Target, an inhibitor I9 domain-containing protein from Rhizoctonia solani: MTTPNTFIVVFKDNAPKADVDKAIADVEAAGGVVKHRYSSALNGFAASIPDSHIQELKALCRTADSNIRYIGALCPKKPGHV

Starting design, a 63-residue minibinder: GPAVLFEEIEGDRVTRLYDDGTLELRDKETGMVMELPVRLPADIDEIRIIARDFQEIVESAQQ

In silico complex, binder last:
């Protein structure tokens, strides 16, 4: 089974709405499916994201000027750095 | 430690919101844990949506 895993992508509170919308569109263009867009408690979304695209998002999280704060990953320990 | 503001336990799935803004999502069966930073005061309706999405994440990882 090689279906894409689902992740929760968390943005910085000050991330422009347009940048979050662009990230959603990029996920869908890569073949992912956005399940929910959060706006109240959390600035982010849940989506199934292909492995190739999730690696790109993780790389962006490592840059200081990225709007992505955190990517929730399945792990028995506390999630790693973003 | 931080005080629990909201807790919901459904079988093996635990949702806890702490007063430092940490949302803890746990599946005891699989041992999977996710901690998310949320705004306080939190919209509990959205917290429940996030918890359902966590359940889907757990299920997809087991396929």
């Amino acid at each position: 089974m090689t279906t894409p895993n689902t992740f929760i992508v968390v943005f910085k509170d000050n991330a422009p709405k347009a940048d979050v919308d662009k990230a959603i569109a990029d996920v869908e263009a890569a073949g992912g499916v956005v399940k929910h867009r959060y706006s109240s408690a959390l600035n982010g979304f849940a989506a199934s994201i292909p492995d190739s695209h999730i690696q790109e998002l993780k790389a962006l999280c490592r840059t200081a000027d990225s709007n992505i704060r955190y990517i929730g990953a399945l792990c028995p320990k506390k999630p790693g750095h973003v | 430690g931080p005080a629990v503001l909201f807790e919901e336990i459904e079988g093996d799935r635990v949702t806890r919101l702490y007063d430092d803004g940490t949302l803890e999502l746990r599946d005891k069966e699989t041992g999977m844990v996710m901690e998310l930073p949320v705004r306080l005061p939190a919209d509990i309706d959205e917290i429940r949506i996030i918890a359902r999405d966590f359940q889907e994440i757990v299920e997809s990882a087991q396929q």

The site combined a target sheet, bearing I8, V10, H36, Y38 and Y70, with the target's S39–L42 loop. The binder's fourth strand ran beside target R69–C75, and its helix reached from the loop across the sheet. All structures and binding effects here were computed rather than measured, and may be mistaken.

## Variant 1: I50W

Binder I50, on the helix, rested against target Y38 and L42. Variant I50W was predicted to lower affinity sharply, leaving the starting design as the current lead. No reliable bound arrangement emerged, so the new contacts were unknown. The indole was probably too large for the space isoleucine filled.

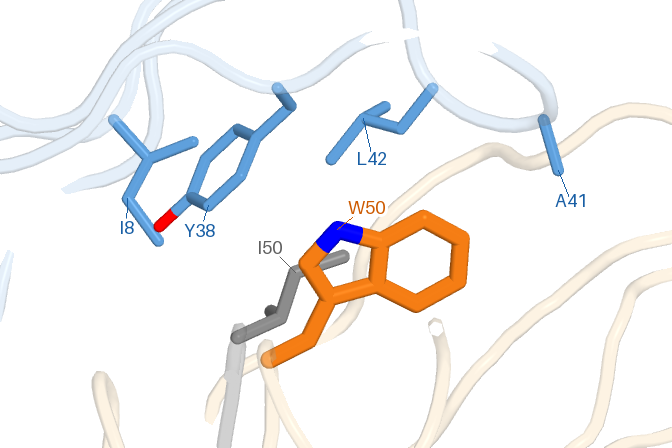
I50W, with the old side chain in gray, the new in orange, and target I8, Y38, A41 and L42 in blue. The close-ups each come from a single predicted structure, whose polar contacts are dashed; the text counts only contacts that most of the models share.

## Variant 2: I49Y+I57F

On the binder helix, I49 touched target H36, while I57 met target T6, F7, I8 and L74. Once I49Y+I57F was in the sequence, expected affinity was about unchanged, and the pair was dropped. The tyrosine hydrogen-bonded to target H36 and reached Y38; the phenylalanine traded target F7 and L74 for K35 and A46. Both rings apparently found room without a net benefit.

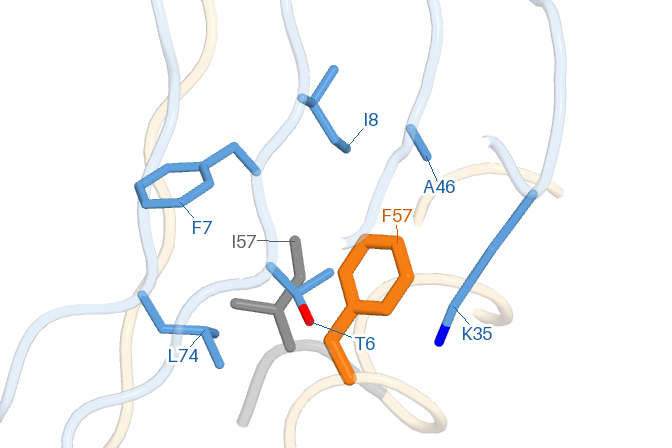
I57F among target T6, F7, I8, K35, A46 and L74.

## Variant 3: A61M

Binder A61, near the helix end, only grazed target L74. Bearing A61M, the binder was modelled to bind with similar strength, so the current lead stood. Methionine found no lasting partner, suggesting that its extra length lay outside the interface.

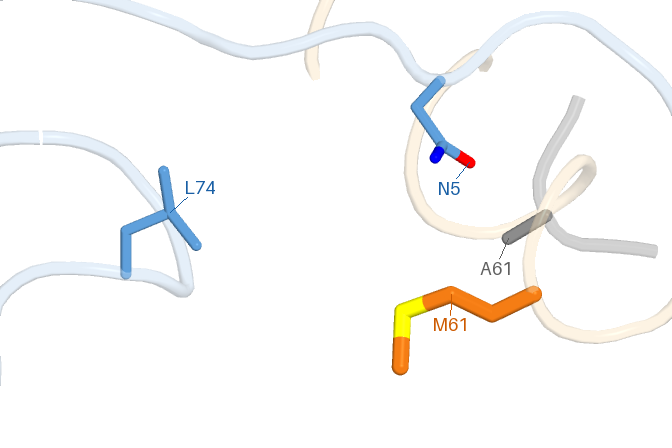
A61M near target N5 and L74.

## Variant 4: I57V

Binder I57 lay against target T6, F7, I8 and L74; valine shortened this helix side chain by one carbon. The prediction placed I57V above the current lead, and it was carried forward. Valine kept target T6, F7 and I8 but released L74. Binder E56 and S60 now reached target T6 and N5 respectively, while binder D43 lost its hold on target S40. The smaller branched residue may have let this end of the helix settle closer.

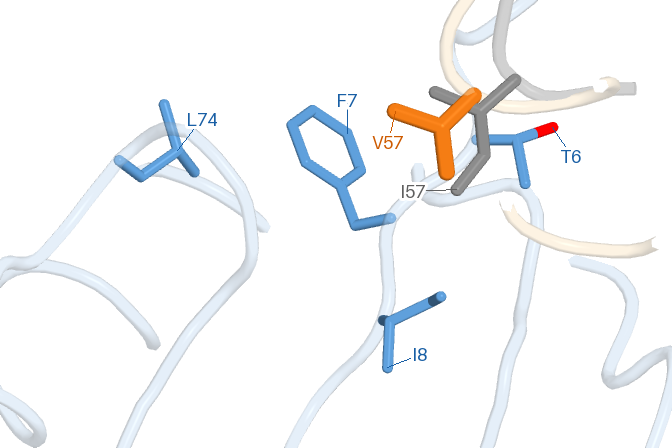
I57V beside target T6, F7, I8 and L74.

## Variant 5: P37S+E56P

Binder P37, on the fourth strand, contacted target V10 and R69. Binder E56, on the helix, touched target T6 and formed a salt bridge with K35. Variant P37S+E56P was predicted to weaken binding greatly and was discarded. It could not be placed on the target with confidence. Proline lacks a backbone NH and may have disrupted the helix, although neither replacement was tested alone.

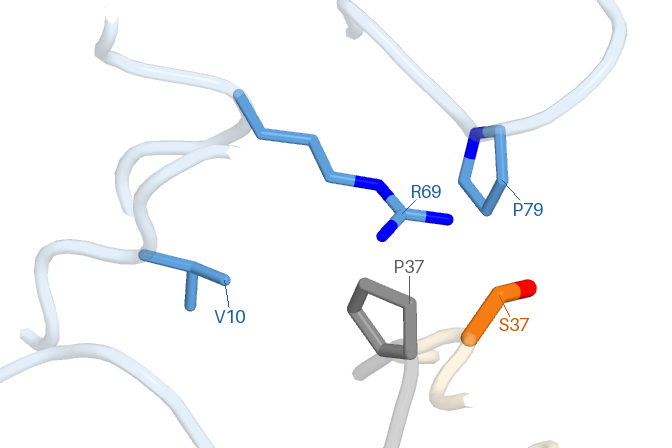
P37S, laid onto the earlier design's pose, with target V10, R69 and P79.

## Variant 6: D43S

Binder loop residue D43 now only brushed target S40 and A41. With D43S in place, computed affinity stayed about the same, and aspartate was retained. Serine remained at the fringe of target S40, so the negative charge seemed to contribute little here.

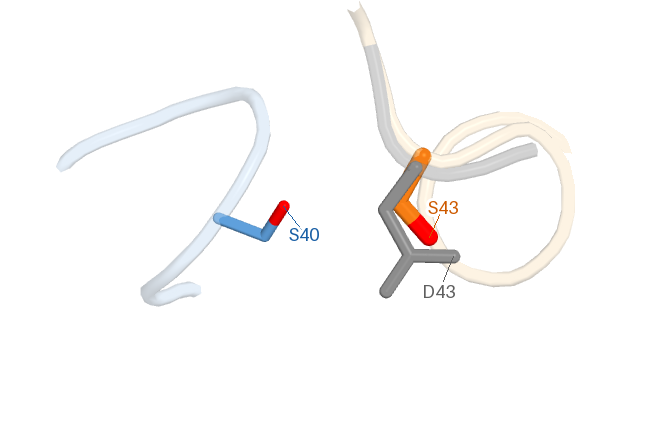
D43S next to target S40.

## Variant 7: K28R

Binder K28 sat in a loop with no persistent target contact. Carrying K28R, the binder was expected to bind about as strongly, and the current lead was kept. Arginine also stayed clear of the target, as might be expected for an exchange of positive side chains away from the site.

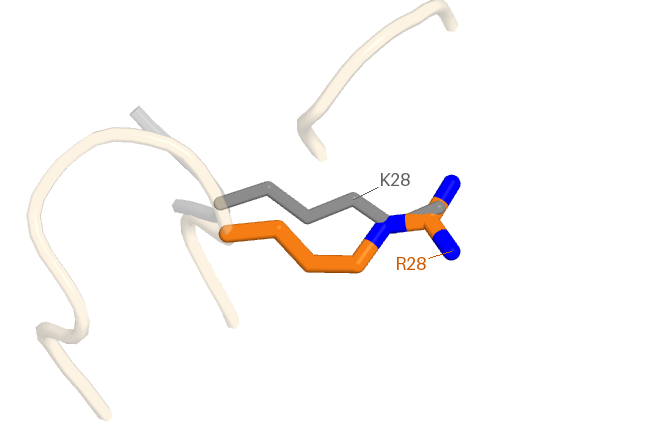
K28R, with no target residue close enough to draw.

## Variant 8: E24R+E35D

Binder E24, on the third strand, had no regular partner on the target; E35, on the fourth, lightly touched target Y70 and K78. E24R+E35D came out above the current lead in predicted binding, and both replacements joined I57V. The arginine just reached target H81, and the aspartate skimmed target Y70. These faint contacts did not explain the gain. A less negative binder surface might have helped, but neither replacement could be credited separately.

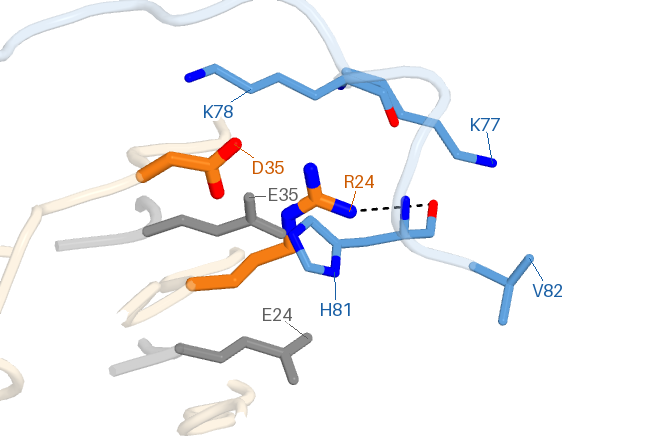
E24R+E35D with target K77, K78, H81 and V82.

## Variant 9: P37G

The ring of binder P37 leaned on target V10 and R69. Variant P37G was predicted to preserve affinity and was not adopted. Glycine made only glancing contact with target L42 and R69, while neighbouring binder V38 gained packing against target L42. That adjustment may have offset the missing ring.

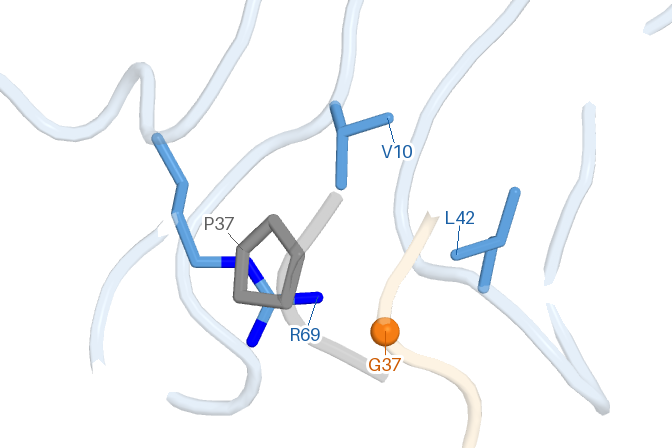
P37G near target V10, L42 and R69.

## Variant 10: Y18A

Binder Y18, on the second strand, made no sustained contact with the target. After Y18A, modelled affinity was essentially unchanged, and tyrosine stayed. Alanine made none either, suggesting that binding did not depend on this aromatic ring.

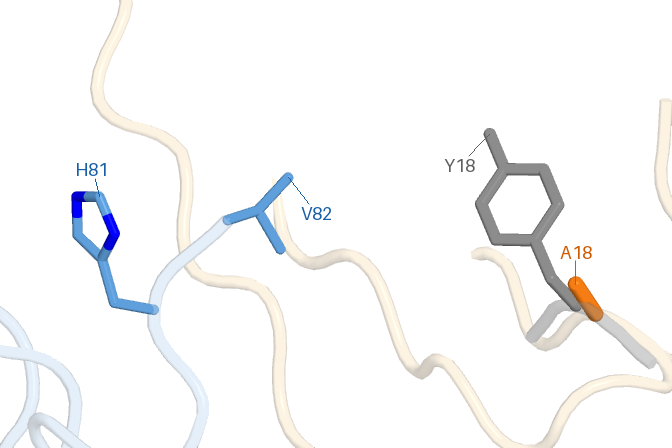
Y18A with target H81 and V82.

## Variant 11: V38A+E56A

Binder loop residue V38 touched target A41, and helix residue E56 lay against target T6 and K35, pairing with the lysine's charge. With V38A+E56A, the binder was predicted to hold the target about equally well, so the current lead remained. Binder A38 only grazed target A41 and L42; binder A56 kept target T6 but lost the salt bridge. That bridge may have been worth little in water, or new packing by binder R39 and D43 on the target loop compensated.

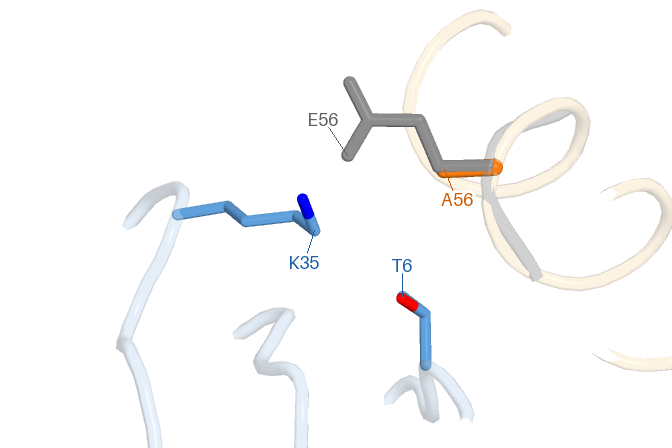
E56A beside target T6 and K35.

## Variant 12: M34T+E46M

Binder M34, on the fourth strand, nestled among target I8, Y70, G72 and A73. Binder E46, on the helix, touched target Y38 and S40 and hydrogen-bonded to the S39–L42 backbone. The calculation put M34T+E46M far below the current lead, and it was set aside. Threonine exchanged the packing for a hydrogen bond to the backbone of target L74. The new methionine touched target Y38 and A41 but made no hydrogen bonds to the loop. Either loss could have mattered, and their shares were unresolved.

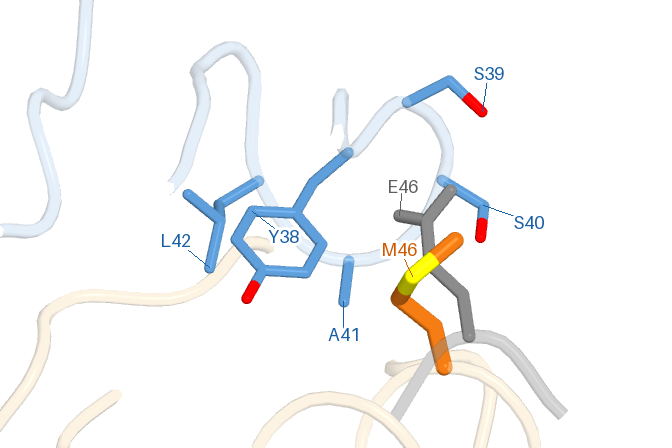
E46M against target Y38, S39, S40, A41 and L42.

## Variant 13: F54L

Binder F54, on the helix, had only marginal contact with target I8. Variant F54L was predicted to reduce affinity and was not kept. Leucine packed more fully against target I8, yet binder M34 lost that same residue, and binder P37 lost target V10 and R69. The phenylalanine may therefore have worked indirectly, holding helix and strand in a suitable arrangement.

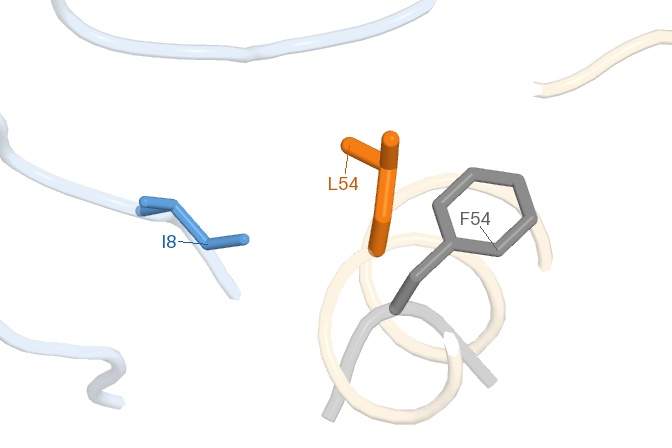
F54L next to target I8.

## Variant 14: M34V

Binder M34, which spanned target I8, Y70, G72 and A73, was now replaced alone. Once M34V was introduced, expected affinity fell, and methionine was retained. Valine scarcely reached even target G72. Like threonine, it was short and branched near the backbone, so this patch appeared to need methionine's length and flexibility as well as its hydrophobicity.

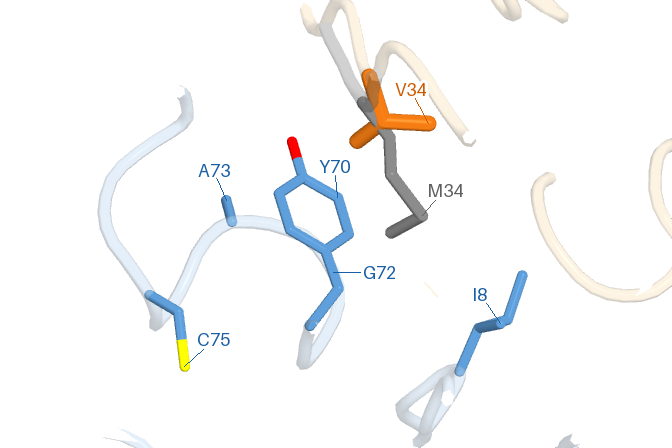
M34V among target I8, Y70, G72, A73 and C75.

## Variant 15: Y18F+D20N

Neither binder Y18, on the second strand, nor D20, in a loop, engaged the target consistently. Bearing Y18F+D20N, the binder had much the same computed binding strength, and the pair was left out. Both new residues also lacked stable contacts, which probably explained why removing a hydroxyl and a charge mattered little.

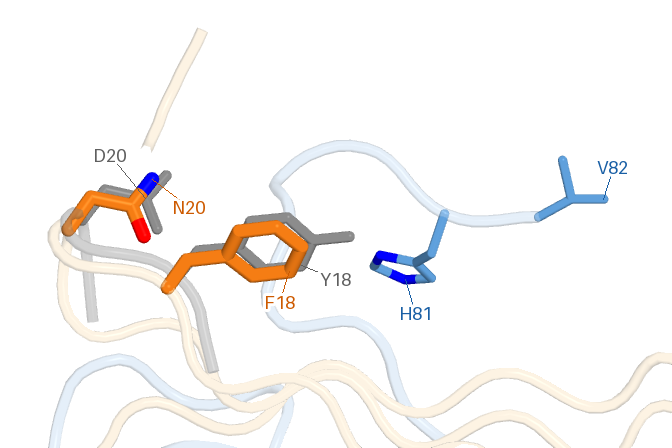
Y18F+D20N with target H81 and V82.

## Variant 16: R39K

Binder loop residue R39 formed a salt bridge with target D13, hydrogen-bonded to the backbone of target S39 and S40, and paired main chain to main chain with target A41. R39K was predicted to be level with the current lead, which stayed in place. Lysine kept only the main-chain bond. The arginine side chain's polar network thus seemed dispensable, perhaps because water could satisfy the same groups.

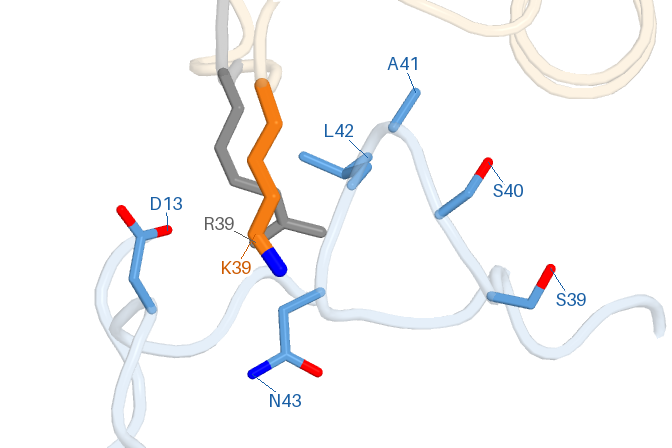
R39K with target D13 and S39 through N43.

## Variant 17: L36Y

Binder L36, on the fourth strand, sat against target I8 and Y70. Variant L36Y was predicted to cause a large loss of affinity and was rejected. Tyrosine only skimmed target Y70 and G72, while binder M34 lost target I8 and binder P37 lost target V10. The larger ring with its polar tip probably displaced the strand, and added packing on target A41 and L42 did not make up for it.

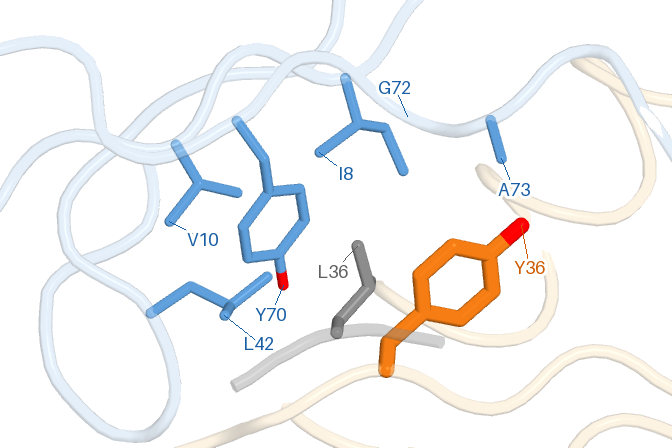
L36Y among target I8, V10, L42, Y70, G72 and A73.

## Variant 18: I49V+I50V

On the binder helix, I49 contacted target H36, and I50 contacted target Y38 and L42. With I49V+I50V in the sequence, predicted affinity held roughly steady, and the current lead was unchanged. Both valines kept those partners, and binder D43 regained its hydrogen bond to target S40. Position 50 apparently accepted a small trim far more readily than the bulk of tryptophan.

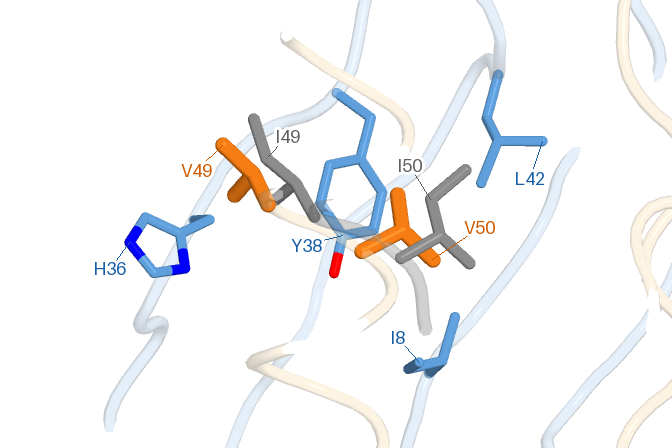
I49V+I50V with target I8, H36, Y38 and L42.

## Final design

The best design was I57V+E24R+E35D, which had a confidently modelled interface and far better predicted binding than the start.

Final sequence: GPAVLFEEIEGDRVTRLYDDGTLRLRDKETGMVMDLPVRLPADIDEIRIIARDFQEVVESAQQ

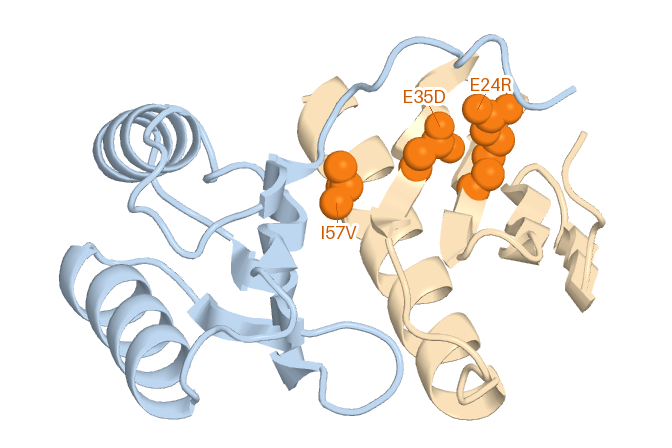
The final complex, with the target in pale blue, the binder in pale orange, and side chains that differ from the start as orange spheres.

## What the predictions favored

The predictions favored well-fitted hydrophobic side chains around target I8 and Y70: a long, flexible methionine at binder position 34 and leucine at 36, with phenylalanine at 54 as a likely support. Valine did best of the residues tried at binder position 57. At position 50, isoleucine or valine suited target Y38 and L42.

Among polar contacts, the final design kept binder E46 against the backbone of the target's S39–L42 loop, and binder D53 hydrogen-bonded to target H36 and Y38. Carboxylates looked sensible at both, although E46 was only replaced alongside M34 and D53 was never varied. Binder R24 and D35 were favored as a pair, for unclear reasons. Variants lacking the salt bridge to target D13 or K35 fared about as well as those keeping it, and replacements at binder positions 18, 20, 28, 43 and 61 made little difference.

The changes to avoid in the binder, by these predictions, were large aromatic rings at 36 or 50, short branched residues at 34, leucine in place of F54, and probably proline within the helix.